Changing a nanobody against a biotin operon repressor

The target is the biotin operon repressor of Desulfoprunum benzoelyticum, or possibly one domain of it: MVEMLGEMLGEMLGETRYAILSRIQQNPEITTVKLAQELGLSTTAVEKQIGLLKEQGYLKRVGPAKGGHWQVVAG

The starting nanobody, numbered sequentially along its chain, is: QVQLVETGGGLVQAGGSLRLSCAASGSTSSIFLMGWFRQAPGKEREFVATINSRGDSTYYADSVKGRFTISRDNGKNMVYLQMHSLKPEDTAIYYCAAASLGSSRSRLFDYYWGQGTQVTVSS

Computed backbone of the complex, before any changes:
Amino acid sequence: MVEMLGEMLGEMLGETRYAILSRIQQNPEITTVKLAQELGLSTTAVEKQIGLLKEQGYLKRVGPAKGGHWQVVAG
Amino acid sequence: QVQLVETGGGLVQAGGSLRLSCAASGSTSSIFLMGWFRQAPGKEREFVATINSRGDSTYYADSVKGRFTISRDNGKNMVYLQMHSLKPEDTAIYYCAAASLGSSRSRLFDYYWGQGTQVTVSS
């Protein structure tokens, strides 16, 4: 039951975006460098995915570019 | 915490139409995704359709694509499943489900289910 909903979320978001949101939820101050290392992606690819998540309304930046944090939002 | 209540189930002849409703209450502003699942007698629960919180992204199981439409009314925290061209194979208990942003940093989503509403399609 719970696995079915999790699988559908993975299919709708894509595994990379799901993983980014999950890691940000756990660590809102995570850097793009750290995300890229954990996911095995380039920093450019991570920045692109973050941009898409922001456009979709699932992610927003809180505070200044340096010293701020990410917030996962429902849209 | 989120509570989900389904309505609109019933008996309908093959080829007919039916509209299910799901009313969400509680902490509804954190709902990320809502959807419908169904379970026929003797079978596992299966995915039917899902919609995001904004209402601009939907996804359907192949077996219902083109016949069922999911929609929502955010002002009323309602999600609907409009079913057309119903077949006896669509007979099942239909469950509303929601994924809400998790209350714990260790979990991205919490999941909620309604009690289900029976849909019976006669030949």
């Amino acid at each position: 039951m719970v696995e079915m909903l999790g699988e559908m979320l993975g299919e709708m978001l894509g595994e990379t975006r799901y993983a980014i949101l999950s890691r940000i939820q756990q660590n809102p101050e995570i850097t793009t460098v750290k995300l890229a290392q954990e996911l095995g992606l380039s920093t450019t690819a991570v920045e692109k995915q973050i941009g898409l998540l922001k456009e979709q309304g699932y992610l927003k930046r809180v505070g200044p570019a340096k010293g701020g944090h990410w917030q996962v939002v429902a849209g | 915490q989120v509570q989900l209540v389904e309505t609109g189930g019933g008996l309908v002849q093959a080829g007919g139409s039916l509209r299910l409703s799901c009313a969400a209450s509680g902490s509804t502003s954190s709902i990320f995704l809502m959807g419908w699942f169904r379970q026929a007698p003797g079978k596992e629960r299966e995915f039917v359709a899902t919609i995001n919180s904004r209402g601009d992204s939907t996804y359907y199981a192949d077996s219902v694509k083109g016949r069922f439409t999911i929609s929502r009314d955010n002002g009323k925290n309602m999600v609907y499943l409009q079913m057309h061209s119903l077949k006896p194979e669509d007979t099942a208990i239909y469950y509303c489900a929601a994924a809400s942003l998790g209350s714990s940093r260790s979990r991205l989503f919490d999941y909620y289910w309604g009690q289900g509403t029976q849909v019976t399609v006669s030949s």

All structures and outcomes here are computed rather than measured, with each change judged by how its predicted interface is rated.

What does S29A, in the binder's CDR1, do to the starting design? The calculation is indifferent to it. Serine only grazes target A74, and alanine does the same, so the hydroxyl seems to contribute little. The starting design remains the parent, the best design so far and the one on which the next mutant is built.

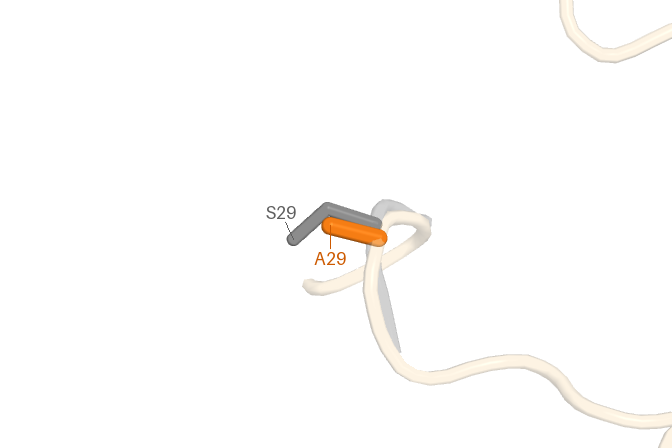
Close-up of S29A, with the old side chain gray and the new one orange; target residues, blue in these views, are too distant to be drawn here. Each close-up shows one of several predicted models, with close polar atoms joined by dashes; the text follows the consensus of the predictions, so the two can differ.

How does S100G, in CDR3, compare? It is favored by the calculation. Serine has no consistent contact with the target, and glycine merely brushes target L9, but the binder shifts its pose. Binder S29 gains a backbone-to-backbone hydrogen bond with target A74, binder F32 reaches target M12, and binder L33 trades target M12 for M8. Binder F37 and L101 lose target M4 and V72, respectively. Glycine takes up less room and allows more backbone angles, so the benefit probably comes from letting neighboring residues settle differently. This mutant becomes the parent.

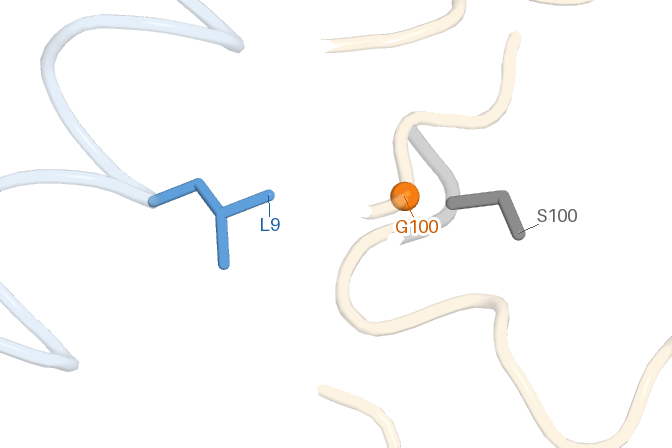
S100G beside target L9, with the old binder laid onto the new pose.

What happens with Y59L in CDR2? This change is computed to be unfavorable. Leucine packs against target M8, as tyrosine does, but the pose moves. The bond between binder S29 and target A74 disappears, and binder F32 leaves target M12 and L13. New packing by binder F37, L101 and R105 evidently does not compensate. The broad aromatic ring may seat the binder against this target helix better than a shorter, branched side chain. Y59 stays.

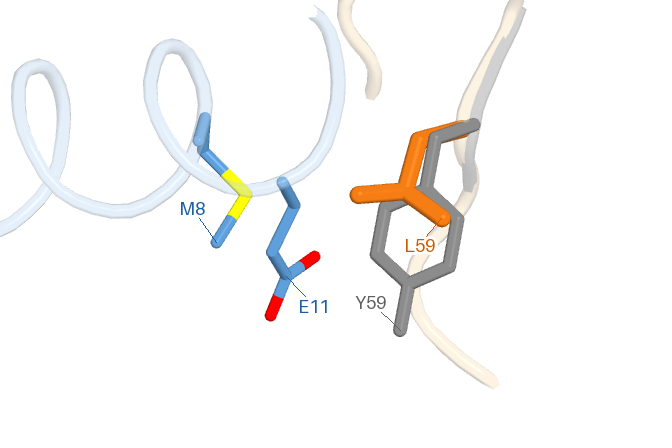
Y59L with target M8 and E11, the old binder laid onto the new pose.

What is the effect of G102S in CDR3? The mutant comes out about level with the parent. Position 102 hydrogen-bonds to target Q25 through its backbone, which serine can do as well as glycine. The pose shifts and contacts are exchanged: binder N52 gains a hydrogen bond to target Y58, for example, while binder F32 loses target M12 and L21. The gains and losses appear to cancel, and the change is not kept.

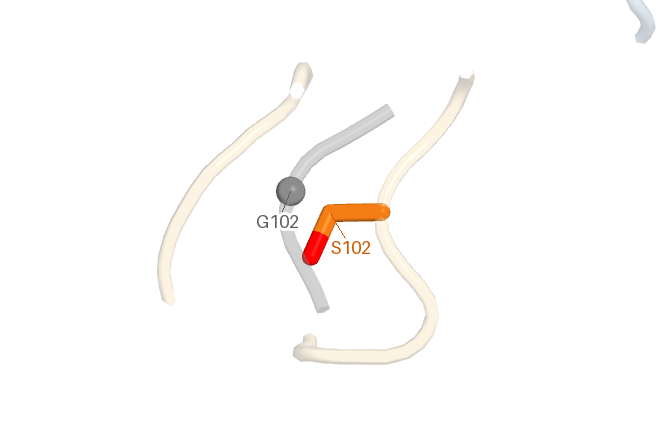
G102S with the old binder laid onto the new pose and no target residue near enough to draw.

How does the parent respond to S57W in CDR2? The calculation shows no clear preference. Serine makes no lasting target contact, and the much larger tryptophan only skims target M8. Binder N52 picks up target M12, while binder F32 loses it, binder T50 loses target M8, and binder Y111 loses a hydrogen bond to the backbone of target G6. There is room for the ring, but in this pose it finds little to lie against. The parent is unchanged.

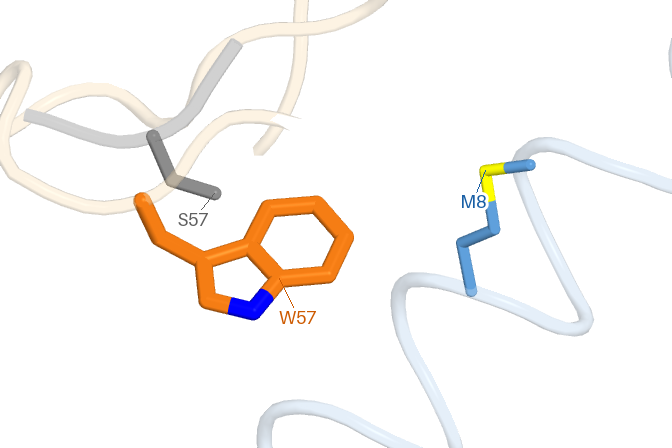
Close-up of S57W with target M8.

What about S30W, in CDR1? It is strongly disfavored by the calculation. The parent's serine sits at the fringe of target Q25 and A74, whereas the mutant yields no reliable pose, so its contacts cannot be read. A plausible explanation is that the gap is too narrow for tryptophan. A residue that hardly touches the target does not necessarily have free space around it. S30 is retained.

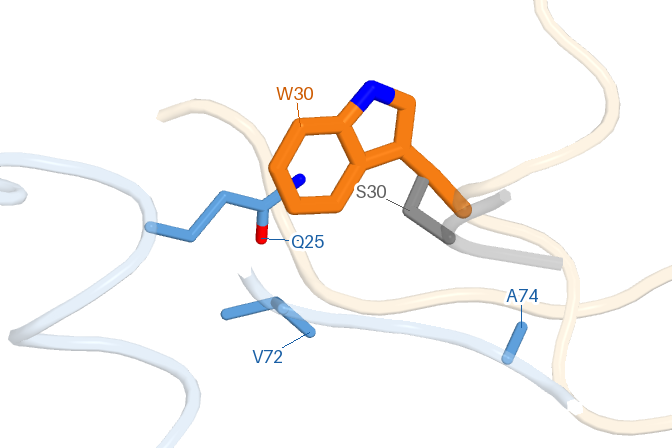
S30W with target Q25, V72 and A74.

How does T50D/Y111I, pairing a CDR2 change with a CDR3 change, fare? The pair is computed to be very unfavorable, and the binder can no longer be placed with confidence. In the parent, T50 packs against target M8, while Y111 lies against target V2, L5 and G6 and hydrogen-bonds to the G6 backbone. Aspartate would put a charge beside a nonpolar methionine, and isoleucine has no side-chain group for hydrogen bonding. Either could be costly, and this mutant cannot separate them. Neither is carried forward.

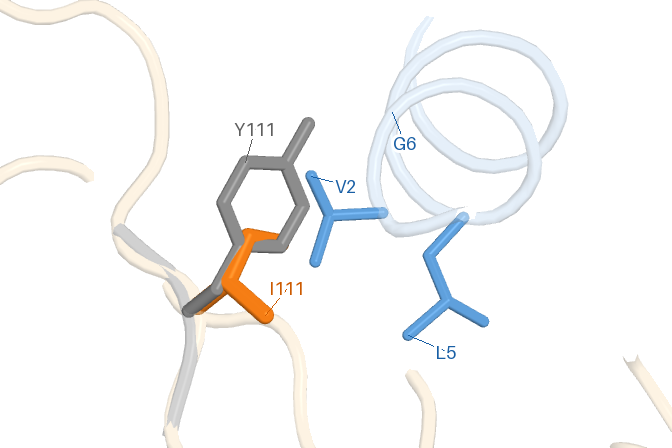
Y111I near target V2, L5 and G6, with the mutant laid onto the parent's pose.

What follows from F32L in CDR1? The calculation disfavors it heavily. The parent's phenylalanine nestles among target L9, M12, L13, L21, Y58, V72 and A74, a largely nonpolar pocket. With leucine, no dependable pose emerges. Because leucine is also hydrophobic, the likely problem is shape: its short, forked side chain may not fill the space that a flat ring does. F32 stays.

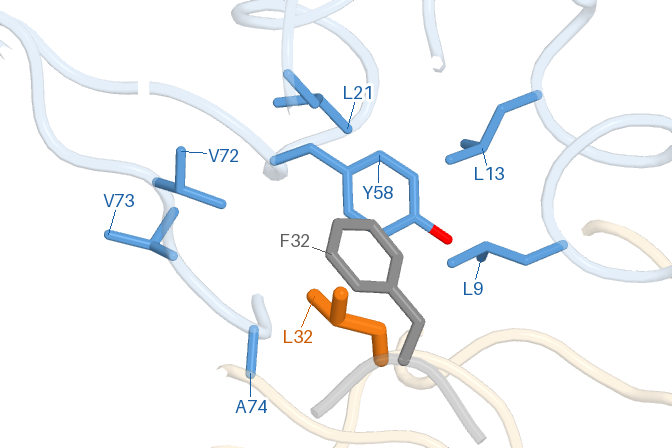
F32L among target L9, L13, L21, Y58, V72, V73 and A74.

Where does F32M/S57W stand against the parent? It is computed to be roughly neutral. In a shifted pose, binder M32 keeps only target Y58 and A74 from the phenylalanine's pocket, while binder W57 packs against target E11 and M12. Binder N52 also gains target M12, and binder A99 gains target L9. S57W alone is neutral on this parent, so perhaps flexible, unbranched methionine adapts where leucine cannot. Alternatively, the better-seated tryptophan may offset a loss at position 32. The pair is not adopted.

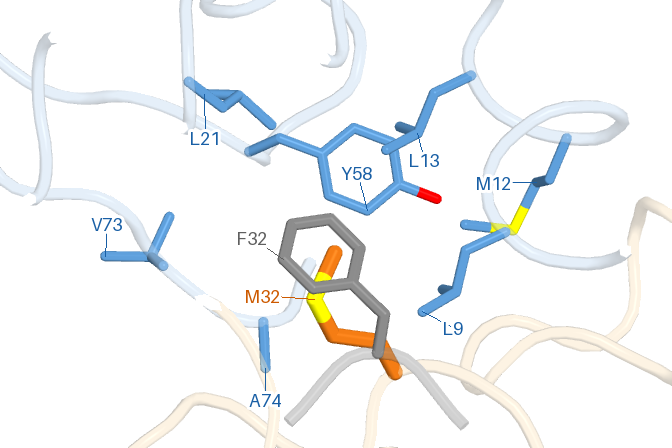
F32M with target L9, M12, L13, L21, Y58, V73 and A74.

What does the calculation make of F32Y/Y111R? It disfavors the mutant by a wide margin and finds no trustworthy pose. Tyrosine would bring a hydroxyl into the mostly nonpolar pocket occupied by binder F32. Arginine would put a long, charged side chain where binder Y111 meets target V2, L5 and G6. Both are reasonable suspects, but neither is tested alone. The parent stays as it is.

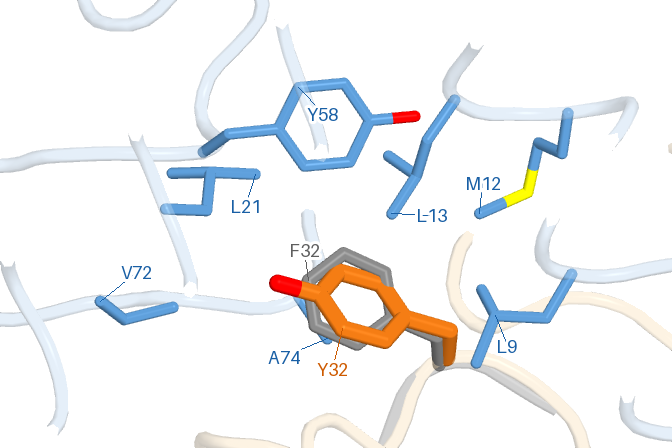
F32Y among target L9, M12, L13, L21, Y58, V72 and A74, with the mutant laid onto the parent's pose.

How does Y111N perform? This change is computed to be favorable. Asparagine gives up the tyrosine's packing against target V2, L5 and G6 and touches target M4 instead, while keeping the hydrogen bond to the G6 backbone. Binder framework residues gain contacts, F37 with target E3 and M4 and F47 with target L5, although binder F32 loses target M12 and L13 and binder S29 loses its bond to target A74. The smaller polar residue may let the target's N-terminus lie closer to the framework. The parent now carries S100G/Y111N.

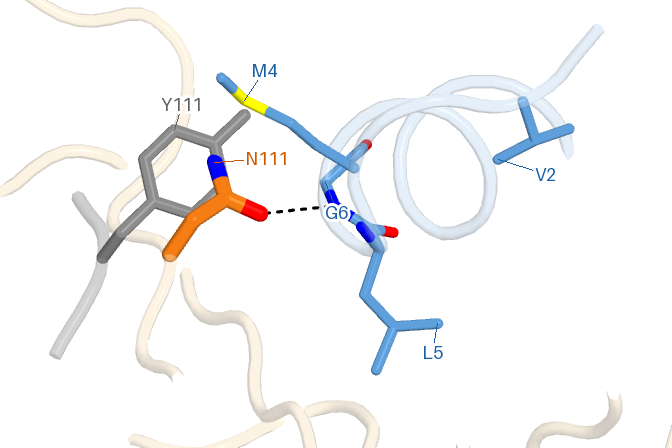
Y111N with target V2, M4, L5 and G6.

What is the result of S53D in CDR2? It is sharply disfavored, leaving the pose uncertain. The parent's serine lightly touches target A74 and G75, at the end of the modelled chain. Those slight contacts do not explain so large an effect. Possibly aspartate crowds the spot, or brings a negative charge near backbone oxygens with nothing to balance it. S53 is kept.

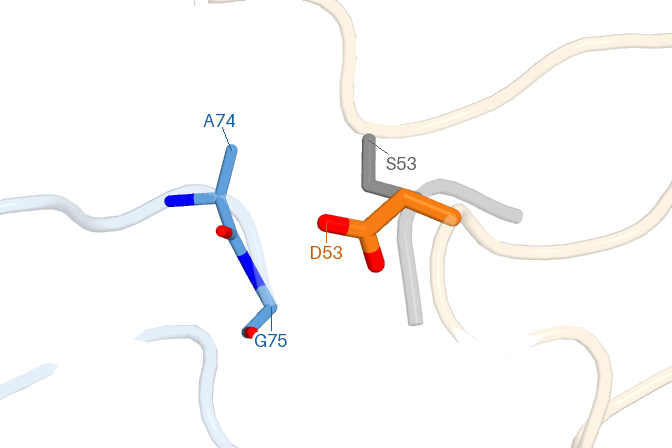
S53D beside target A74 and G75.

What happens with N111I? The calculation rates it as highly unfavorable, and no convincing pose remains. Asparagine packs against target M4 and hydrogen-bonds to the backbone of target G6. Tyrosine makes a bond to that backbone too, but isoleucine's side chain cannot, and its branching may also fit poorly. This suggests that position 111 needs a suitable polar group, and that isoleucine could have been enough to sink T50D/Y111I. N111 stays.

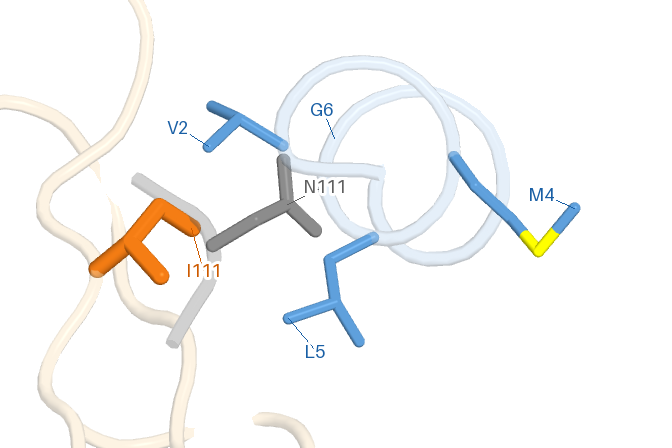
N111I with target V2, M4, L5 and G6.

What does S57W do on the present parent? Here it is favored by the calculation. Where serine has no steady partner, tryptophan packs against target E11 and M12. Binder N52 gains target M12 and binder Y59 gains target E11, while binder L101 leaves target Y18 and L21 and takes over V72 from binder F32. The earlier parent, on which this change is neutral, differs only in having Y111, so asparagine there may position the target helix where the ring can usefully cover it. The parent becomes S57W/S100G/Y111N.

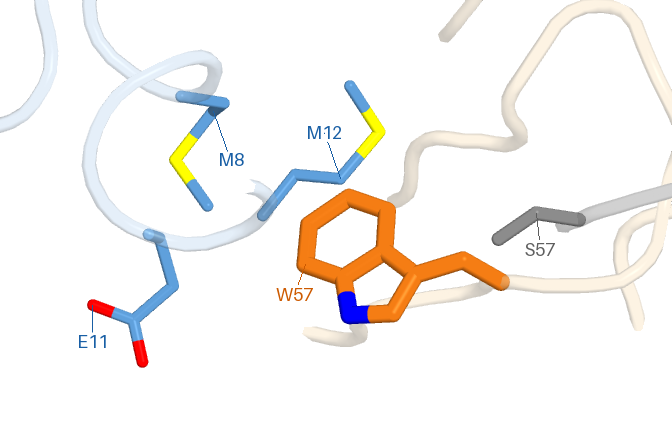
S57W with target M8, E11 and M12.

How does A99S, in CDR3, compare? It is neither favored nor disfavored. Serine preserves the alanine's packing against target L5 and adds a hydrogen bond to the backbone of target G6. Binder F32 regains target M12, L13 and L21, but binder T50, Y59 and L101 lose target M8, E11 and V72, respectively. A new hydrogen bond need not bring a net gain, since a polar group must also give up its bonds to water. A99 is retained.

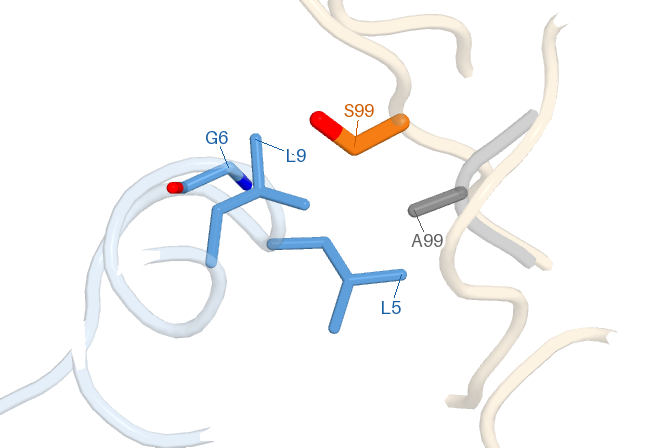
A99S with target L5, G6 and L9.

What comes of I31F/R54K, in CDR1 and CDR2? The pair is computed to be favorable. Phenylalanine at position 31 only grazes target A74, as isoleucine does. Lysine keeps the arginine's hydrogen bond to the backbone of target Q56 but no longer packs against that residue. Elsewhere, binder F32 recovers target V72, binder S104 bonds through its backbone to target Q25, and binder R105 packs against target Q26, while binder A99 loses target L5. The contacts at the changed positions do not account for the gain, and neither change can be credited alone. Both are kept.

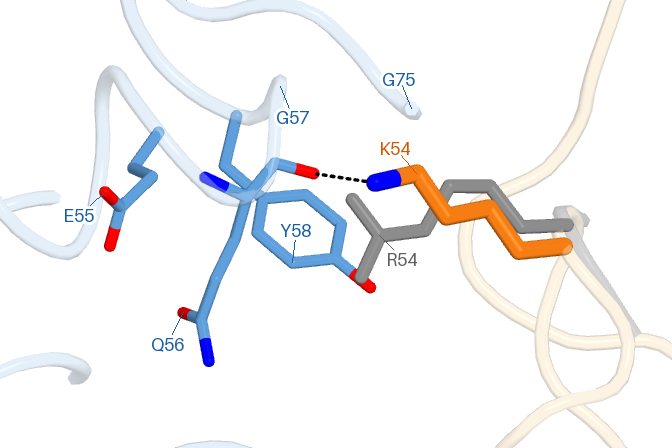
R54K with target E55, Q56, G57, Y58 and G75.

The best design overall is I31F/R54K/S57W/S100G/Y111N, which the calculation favors greatly over the start and models with a confident interface: QVQLVETGGGLVQAGGSLRLSCAASGSTSSFFLMGWFRQAPGKEREFVATINSKGDWTYYADSVKGRFTISRDNGKNMVYLQMHSLKPEDTAIYYCAAAGLGSSRSRLFDNYWGQGTQVTVSS

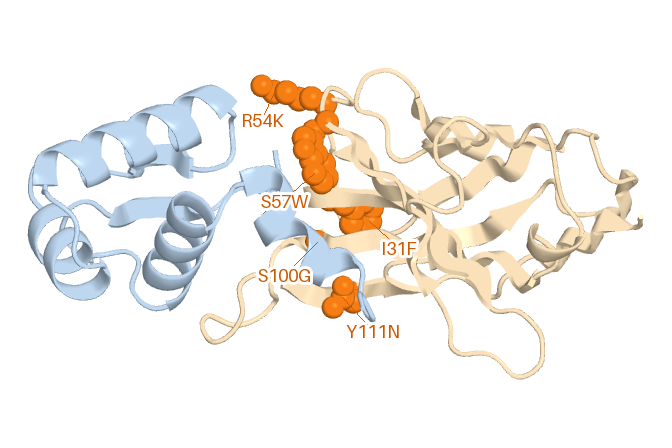
The whole final complex, with the target pale blue, the binder pale orange and side chains that differ from the start shown as orange spheres.

The predictions favor a binder that covers the nonpolar face formed by target L5, M8, L9 and M12. Binder L33, F37 and F47 supply hydrophobic packing there, supported by T50 and N52, while aromatic W57 and Y59 extend the cover to target E11. Binder F32 lies against target L9, Y58, V72 and A74, and binder L108 and F109 provide large nonpolar side chains around target Y18.

Among the polar contacts, the predictions favor asparagine at binder position 111, bonded to the backbone of target L5 and G6. Lysine or arginine at binder position 54 reaches the backbone of target Q56, and the CDR3 backbone bonds to target Q25. Glycine is preferred to serine at binder position 100, and tryptophan at 57 helps only in the design that already has N111.

The binder residues to avoid, according to the calculation, are tryptophan at 30, leucine at 32 or 59, aspartate at 53 and isoleucine at 111. T50D, F32Y and Y111R are suspect, but appear only in disfavored pairs.